# Side-chain recognition between a minibinder and an ASCH domain protein

The target was an ASCH domain-containing protein from Alphaproteobacteria. Its binding site comprised a helical face bearing alanine, valine and leucine, together with nearby loops and a strand carrying charged residues. The binder was a helical miniprotein of 85 residues.

Target sequence: MAEKRIIHGWLLDPEAREKLLALCPPRYGQVIAEHVTYKPGPEGAPLPDATDCLVVGRTDDGEGVEALVVSISGSTDRPHGSTWHITWSLAEGRRAKESNAVIAALGWEAFAQPHAITLIPGWWKWIEGH

Starting binder sequence: NRFREEFEEMMREMGIEGEELVEQFMILMRLSLIMARRRGFSIEELRDSPEKREEFFRIVRENMGRYLADEEAFRRLFERWLRRQ

The predicted pose of the binder on its target:
Amino acid sequence: MAEKRIIHGWLLDPEAREKLLALCPPRYGQVIAEHVTYKPGPEGAPLPDATDCLVVGRTDDGEGVEALVVSISGSTDRPHGSTWHITWSLAEGRRAKESNAVIAALGWEAFAQPHAITLIPGWWKWIEGH
Amino acid sequence: NRFREEFEEMMREMGIEGEELVEQFMILMRLSLIMARRRGFSIEELRDSPEKREEFFRIVRENMGRYLADEEAFRRLFERWLRRQ
Repeated sequence: MAEKRIIHGWLLDPEAREKLLALCPPRYGQVIAEHVTYKPGPEGAPLPDATDCLVVGRTDDGEGVEALVVSISGSTDRPHGSTWHITWSLAEGRRAKESNAVIAALGWEAFAQPHAITLIPGWWKWIEGH
Repeated sequence: NRFREEFEEMMREMGIEGEELVEQFMILMRLSLIMARRRGFSIEELRDSPEKREEFFRIVRENMGRYLADEEAFRRLFERWLRRQ
């Protein structure tokens, strides 16, 4: 029986998304560029405010997983010990959930200038492959 | 995918089962090989030198350790794959 989950996080604002796609053209064919995931949580749970949201760098495993690294309120560190990010683009057969491990294993390259972005708090129902 | 099929067969032979664990090990194997390449470890070197394998695996642990649900099993998989090279 598939388990339903409520995923909390922030959606990348559509105008910010358009600008960021131009600044950071996706390297792989499946463009994602949708959100920053916070964590599972109960429906209606409050989200922390997301202030000073910046895209600060990029990771790319060279084999089909590309993600942008995000700082929120001055930190790239998630409370759970991983890194805030937006899965950016994927090659065929790769999945967004791989981004955490790619960042941890390979690190990321900082941009010379961070890019301010707008993140919109939200939640969604998710089962697999988000 | 020949890469995926090869490792799935090896994991099955080693008694490594479970959809989540198998998927995790697949991801970690790919990342380990990318790390080896970027850090200048050749496959021959890792296959043939216990000292280089220990050095490399320390790097793997430092960078991906929290994703290693069963570090000993993963290391056995990695070493088995090296022997086939």

All structures were modeled, and every effect on binding is a prediction rather than a measurement. Each variant was compared with the parent sequence, meaning the best design up to that point.

## 1. Met35 to Ala

Within the binder's second helix, changing Met35 to Ala greatly decreased predicted affinity. Methionine had rested against target Ala105, and with alanine the complex could not be modeled reliably. The methyl group was perhaps too short to span the gap.

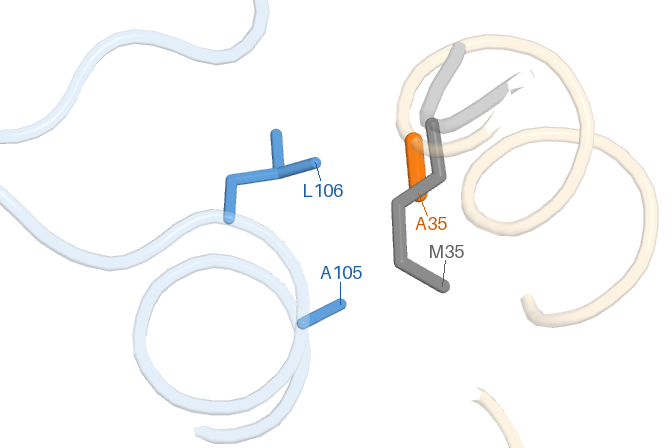
Met35 to Ala beside target Ala105 and Leu106, with the old side chain gray, the new one orange and target residues blue. Throughout, dashed lines are the polar contacts of just the one model drawn; the text follows the consensus of the predictions, so the two can differ.

## 2. Gln24 to Asp

The Gln24 to Asp variant was expected to bind more strongly, and it became the parent sequence. Glutamine, in the second helix, had made no lasting target contact, whereas aspartate grazed target Lys97. Attraction between opposite charges may have helped.

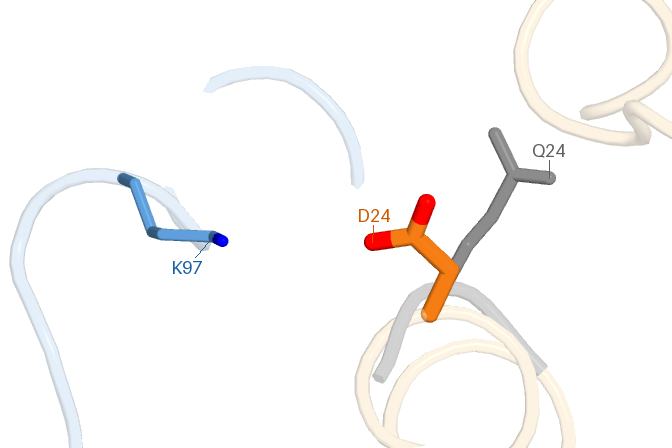
Gln24 to Asp beside target Lys97.

## 3. Leu31 to Met

The Leu31 to Met variant was dropped, with weaker predicted binding. From the second helix, leucine had lain against target Ala101, Val102, Ala105 and Leu106. Methionine kept these contacts except Leu106, and its longer chain may have fitted the space less comfortably.

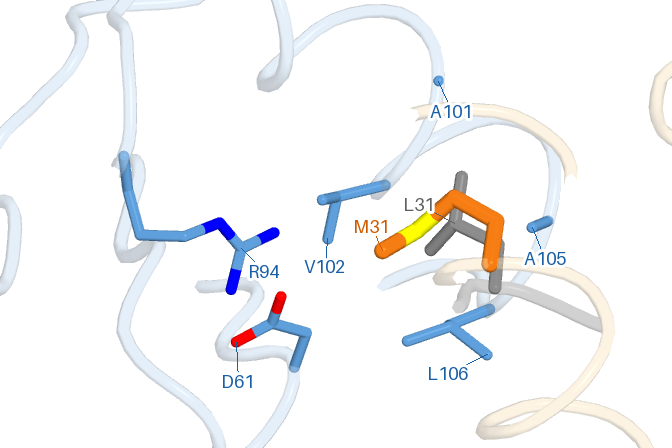
Leu31 to Met with target Ala101, Val102, Ala105 and Leu106.

## 4. Leu31 to Trp

For the Leu31 to Trp variant, computed binding was far weaker than that of the parent sequence. Leucine's fit against the target helix gave way to an uncertain binding arrangement, suggesting too little room for an indole ring.

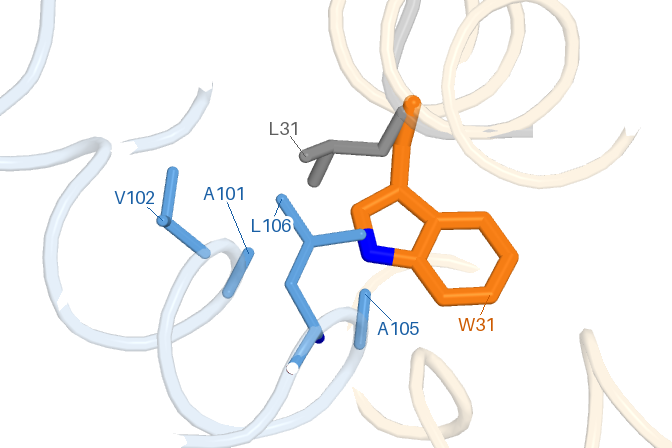
Leu31 to Trp, superimposed on the parent pose, with target Ala101, Val102, Ala105 and Leu106.

## 5. Ile34 to Trp

Changing Ile34 to Trp in the second helix sharply lowered predicted affinity. Isoleucine had nestled against target Asp61, Glu63 and Leu106, where loop and helix meet. The variant had no dependable placement, probably because tryptophan overfilled this junction.

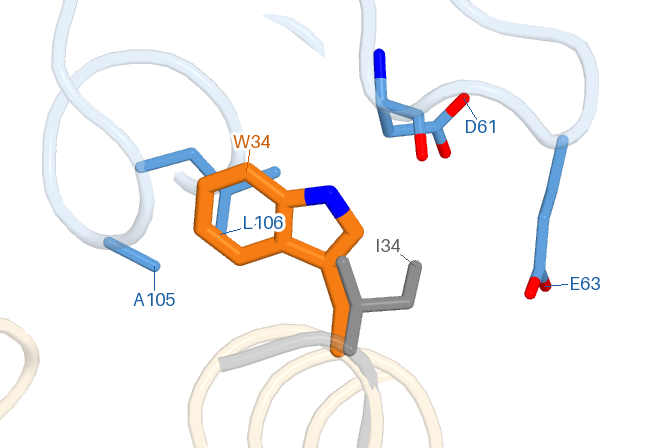
Ile34 to Trp, superimposed on the parent pose, with target Asp61, Glu63, Ala105 and Leu106.

## 6. Tyr67 to Gln

The Tyr67 to Gln variant was expected to bind more weakly than the parent sequence. From the fourth helix, tyrosine had covered target Asn100, Ala101 and Ala104, while the narrower glutamine met only Ala101. Binder Arg66 also lost its hydrogen bonds to the backbone of target His80 and Gly81.

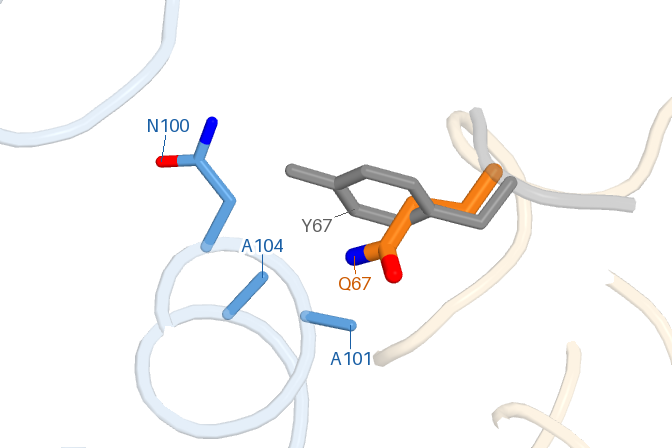
Tyr67 to Gln with target Asn100, Ala101 and Ala104.

## 7. Leu31 to Phe

The Leu31 to Phe variant was discarded, its modeled binding much weaker. As with tryptophan, no convincing complex emerged. Hydrophobicity alone seemed insufficient where a rigid ring had to occupy leucine's place against the target helix.

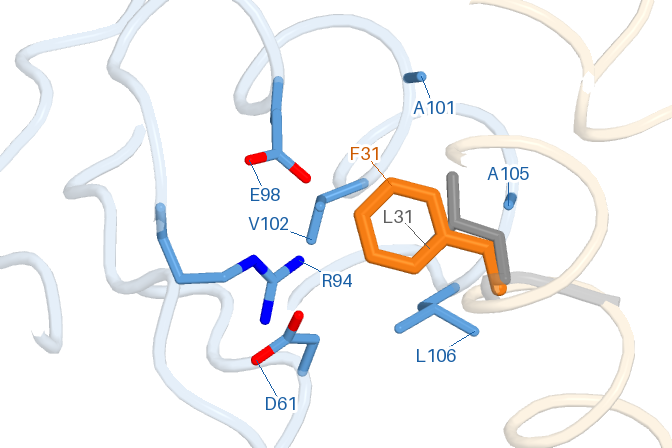
Leu31 to Phe, superimposed on the parent pose, with target residues including Ala101, Val102, Ala105 and Leu106.

## 8. Arg37 to Glu

For the Arg37 to Glu variant, predicted binding was on par with that of the parent sequence, which was retained. Arginine, in the second helix, had formed a salt bridge with target Glu63, while glutamate found no stable partner. The bridge apparently contributed little, as is common for ion pairs exposed to water.

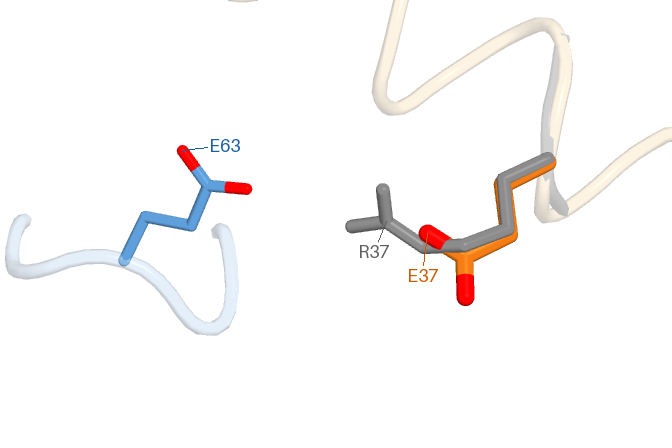
Arg37 to Glu beside target Glu63.

## 9. Arg30 to Val

Within the second helix, the Arg30 to Val change greatly reduced computed affinity. Arginine had paired with target Glu63 and lain against target Arg94 despite their like charges. With valine the binder's placement became uncertain, perhaps because a short, branched side chain could not reach these loop residues.

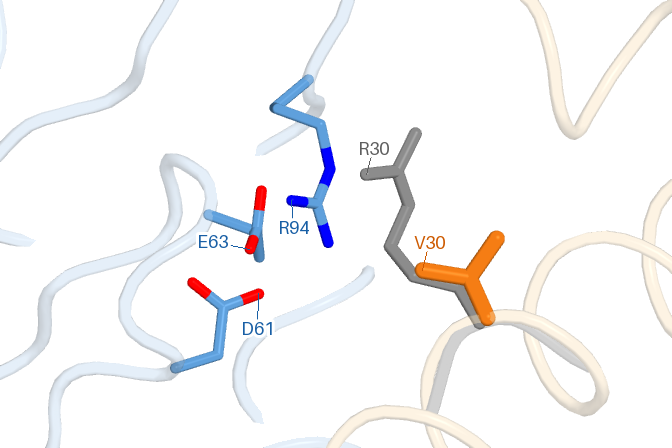
Arg30 to Val with target Asp61, Glu63 and Arg94.

## 10. Arg38 to Lys

The Arg38 to Lys variant was predicted to bind far more weakly than the parent sequence. This second-helix arginine had hydrogen-bonded to the backbone of target Asp60 and Asp61 and leaned on target Leu106. Lysine merely brushed Leu106, and binder Arg66 lost its bond to target His80. Positive charge seemed no substitute for the guanidinium group's spread of hydrogen-bond donors.

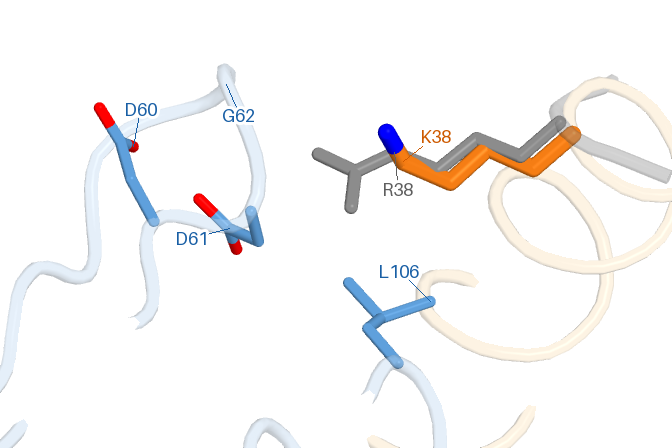
Arg38 to Lys with target Asp60, Asp61, Gly62 and Leu106.

## 11. Tyr67 to Thr

The Tyr67 to Thr variant was set aside, with much poorer predicted binding. Threonine held none of the ring's contacts, and binder Arg66 again lost its bonds to target His80 and Gly81. Together with the glutamine result, this suggested that the penalty grew as coverage of the target helix shrank.

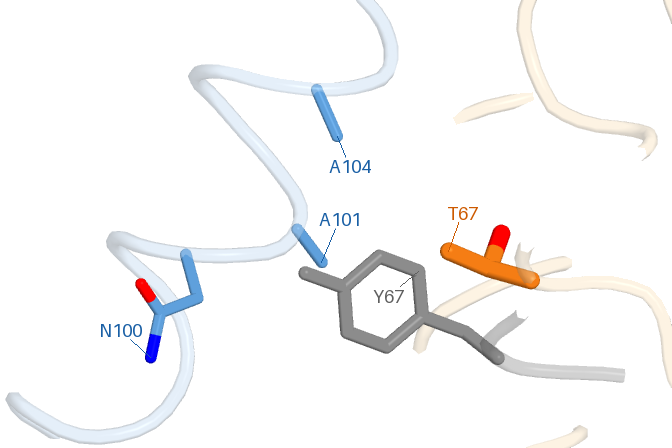
Tyr67 to Thr with target Asn100, Ala101 and Ala104.

## 12. Met64 to Phe

For the Met64 to Phe variant, modeled binding was far weaker than that of the parent sequence. Methionine had reached from the fourth helix to target Ala105, but phenylalanine yielded no trustworthy complex. A flexible chain could presumably settle where a ring could not.

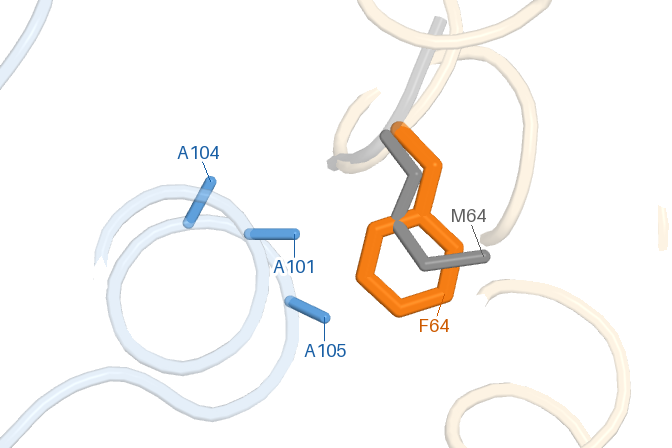
Met64 to Phe, superimposed on the parent pose, with target Ala101, Ala104 and Ala105.

## 13. Asn63 to Ile

Changing Asn63 to Ile in the fourth helix steeply decreased predicted affinity. Asparagine had only skimmed target Ala104 and Ala105. Isoleucine packed against Ala105, but binder Arg38 lost its hydrogen bond to target Asp61, and binder Arg66 its bonds to target His80 and Gly81. The new packing may have nudged the binder out of register.

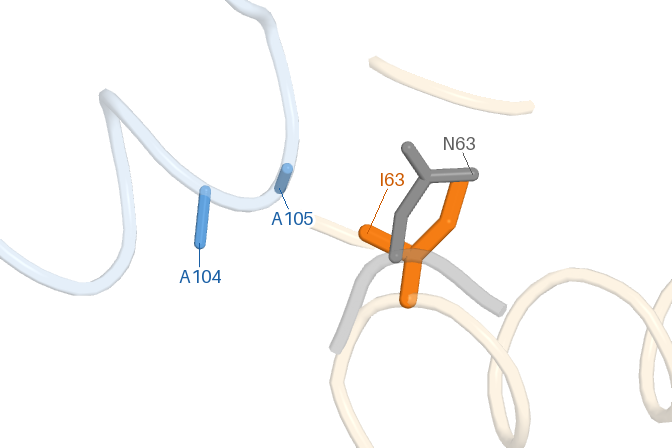
Asn63 to Ile with target Ala104 and Ala105.

## 14. Arg38 to Asn

The Arg38 to Asn variant was expected to bind much more weakly than the parent sequence. Asparagine, probably too short, lost the backbone bonds to target Asp60 and Asp61 and scarcely reached Leu106. New packing of binder Glu23 against target Arg95, and a salt bridge from binder Asp24 to target Lys97, did not compensate.

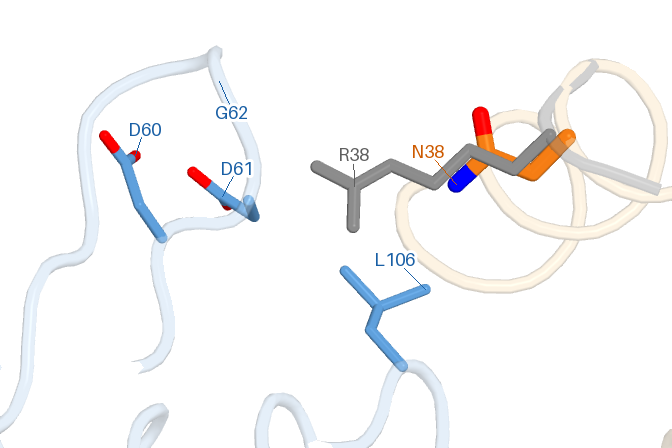
Arg38 to Asn with target Asp60, Asp61, Gly62 and Leu106.

## 15. Arg39 to Asn

The Arg39 to Asn variant was dropped, its computed binding far poorer. Neither residue at this second-helix position touched the target consistently. Binder Glu23 gained contact with target Arg95, and binder Arg66 lost its bond to target His80, but these shifts did not clearly explain so large an effect.

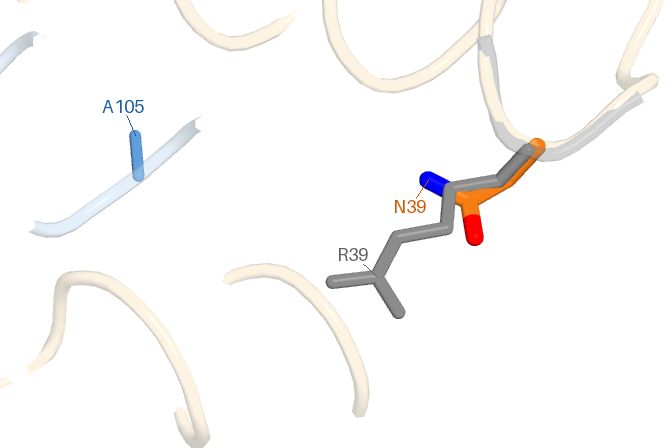
Arg39 to Asn with target Ala105.

## 16. Arg30 to Ser

For the Arg30 to Ser variant, predicted binding fell far below that of the parent sequence. Serine kept neither the salt bridge to target Glu63 nor the packing against target Arg94. Short polar and nonpolar replacements had both fared badly, pointing to a need for arginine's reach.

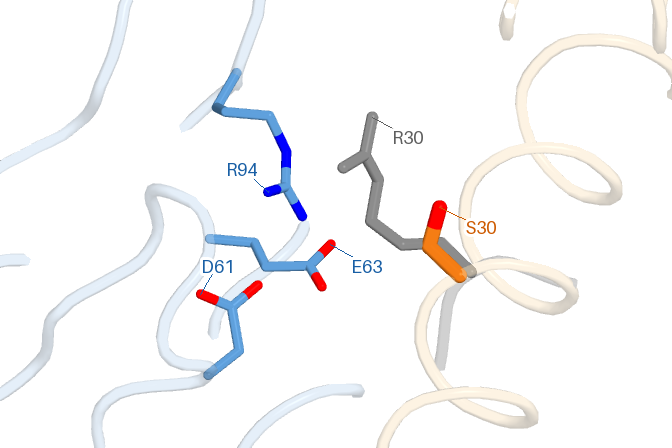
Arg30 to Ser with target Asp61, Glu63 and Arg94.

## 17. Glu23 to Asp

Within the second helix, changing Glu23 to Asp increased predicted affinity, and this variant became the parent sequence. Glutamate had formed salt bridges with target Arg95 and Lys97 in the starting design, but held no steady contact once binder Asp24 was present. Aspartate restored these bridges, perhaps because its shorter chain positioned the carboxylate more firmly.

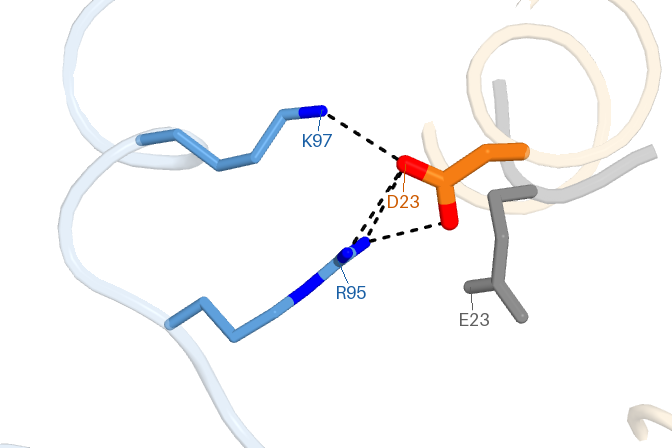
Glu23 to Asp with target Arg95 and Lys97.

## 18. Leu31 to Ala

The Leu31 to Ala variant was expected to bind about as well as the parent sequence, and leucine was kept. Alanine contacted only target Ala101. Binder Ile27 gained contact with target Lys97, and binder Met64 with target Ala104, while binder Arg30 lost its bridge to target Glu63 and binder Tyr67 left target Ala101. The interface apparently could resettle around a smaller residue more readily than around a larger one.

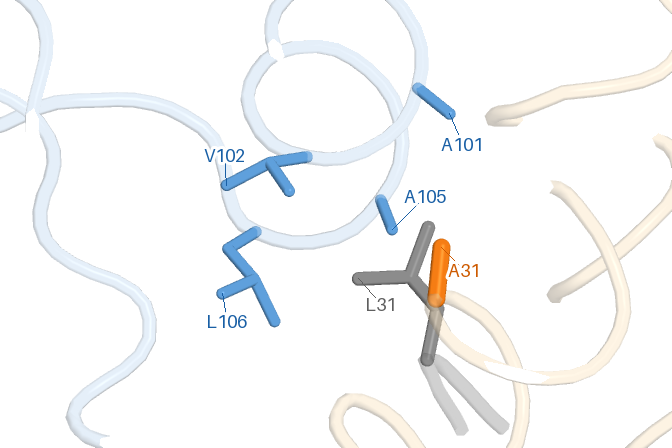
Leu31 to Ala with target Ala101, Val102, Ala105 and Leu106.

## The final design and the target's preferences

The best design carried Gln24 to Asp and Glu23 to Asp. It was predicted to bind better than the starting design, and its interface was modeled with confidence.

Final binder sequence: NRFREEFEEMMREMGIEGEELVDDFMILMRLSLIMARRRGFSIEELRDSPEKREEFFRIVRENMGRYLADEEAFRRLFERWLRRQ

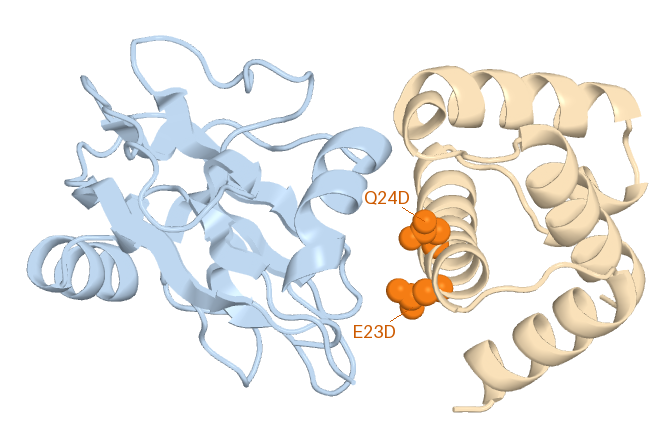
The final complex, with the target pale blue, the binder pale orange and side chains differing from the start as orange spheres.

Around the target's nonpolar helical face, the predictions favored closely fitted binder side chains: Ile34, Met35, Met64 and the broad ring of Tyr67. Position 31 accepted leucine or alanine. Toward the target's acidic segment they favored Arg38, for its backbone hydrogen bonds, and Arg30, whose value seemed to extend beyond its salt bridge. Near target Arg95 and Lys97, aspartate was preferred at binder positions 23 and 24, with Asp23 making the salt bridges. Binder position 37 tolerated charge reversal.

The predictions disfavored the aromatic replacements tried at binder positions 31, 34 and 64, methionine at 31, and smaller side chains at 30, 35, 38 and 67, including even lysine at 38. They also favored keeping Asn63 and Arg39, although these made little or no direct contact with the target.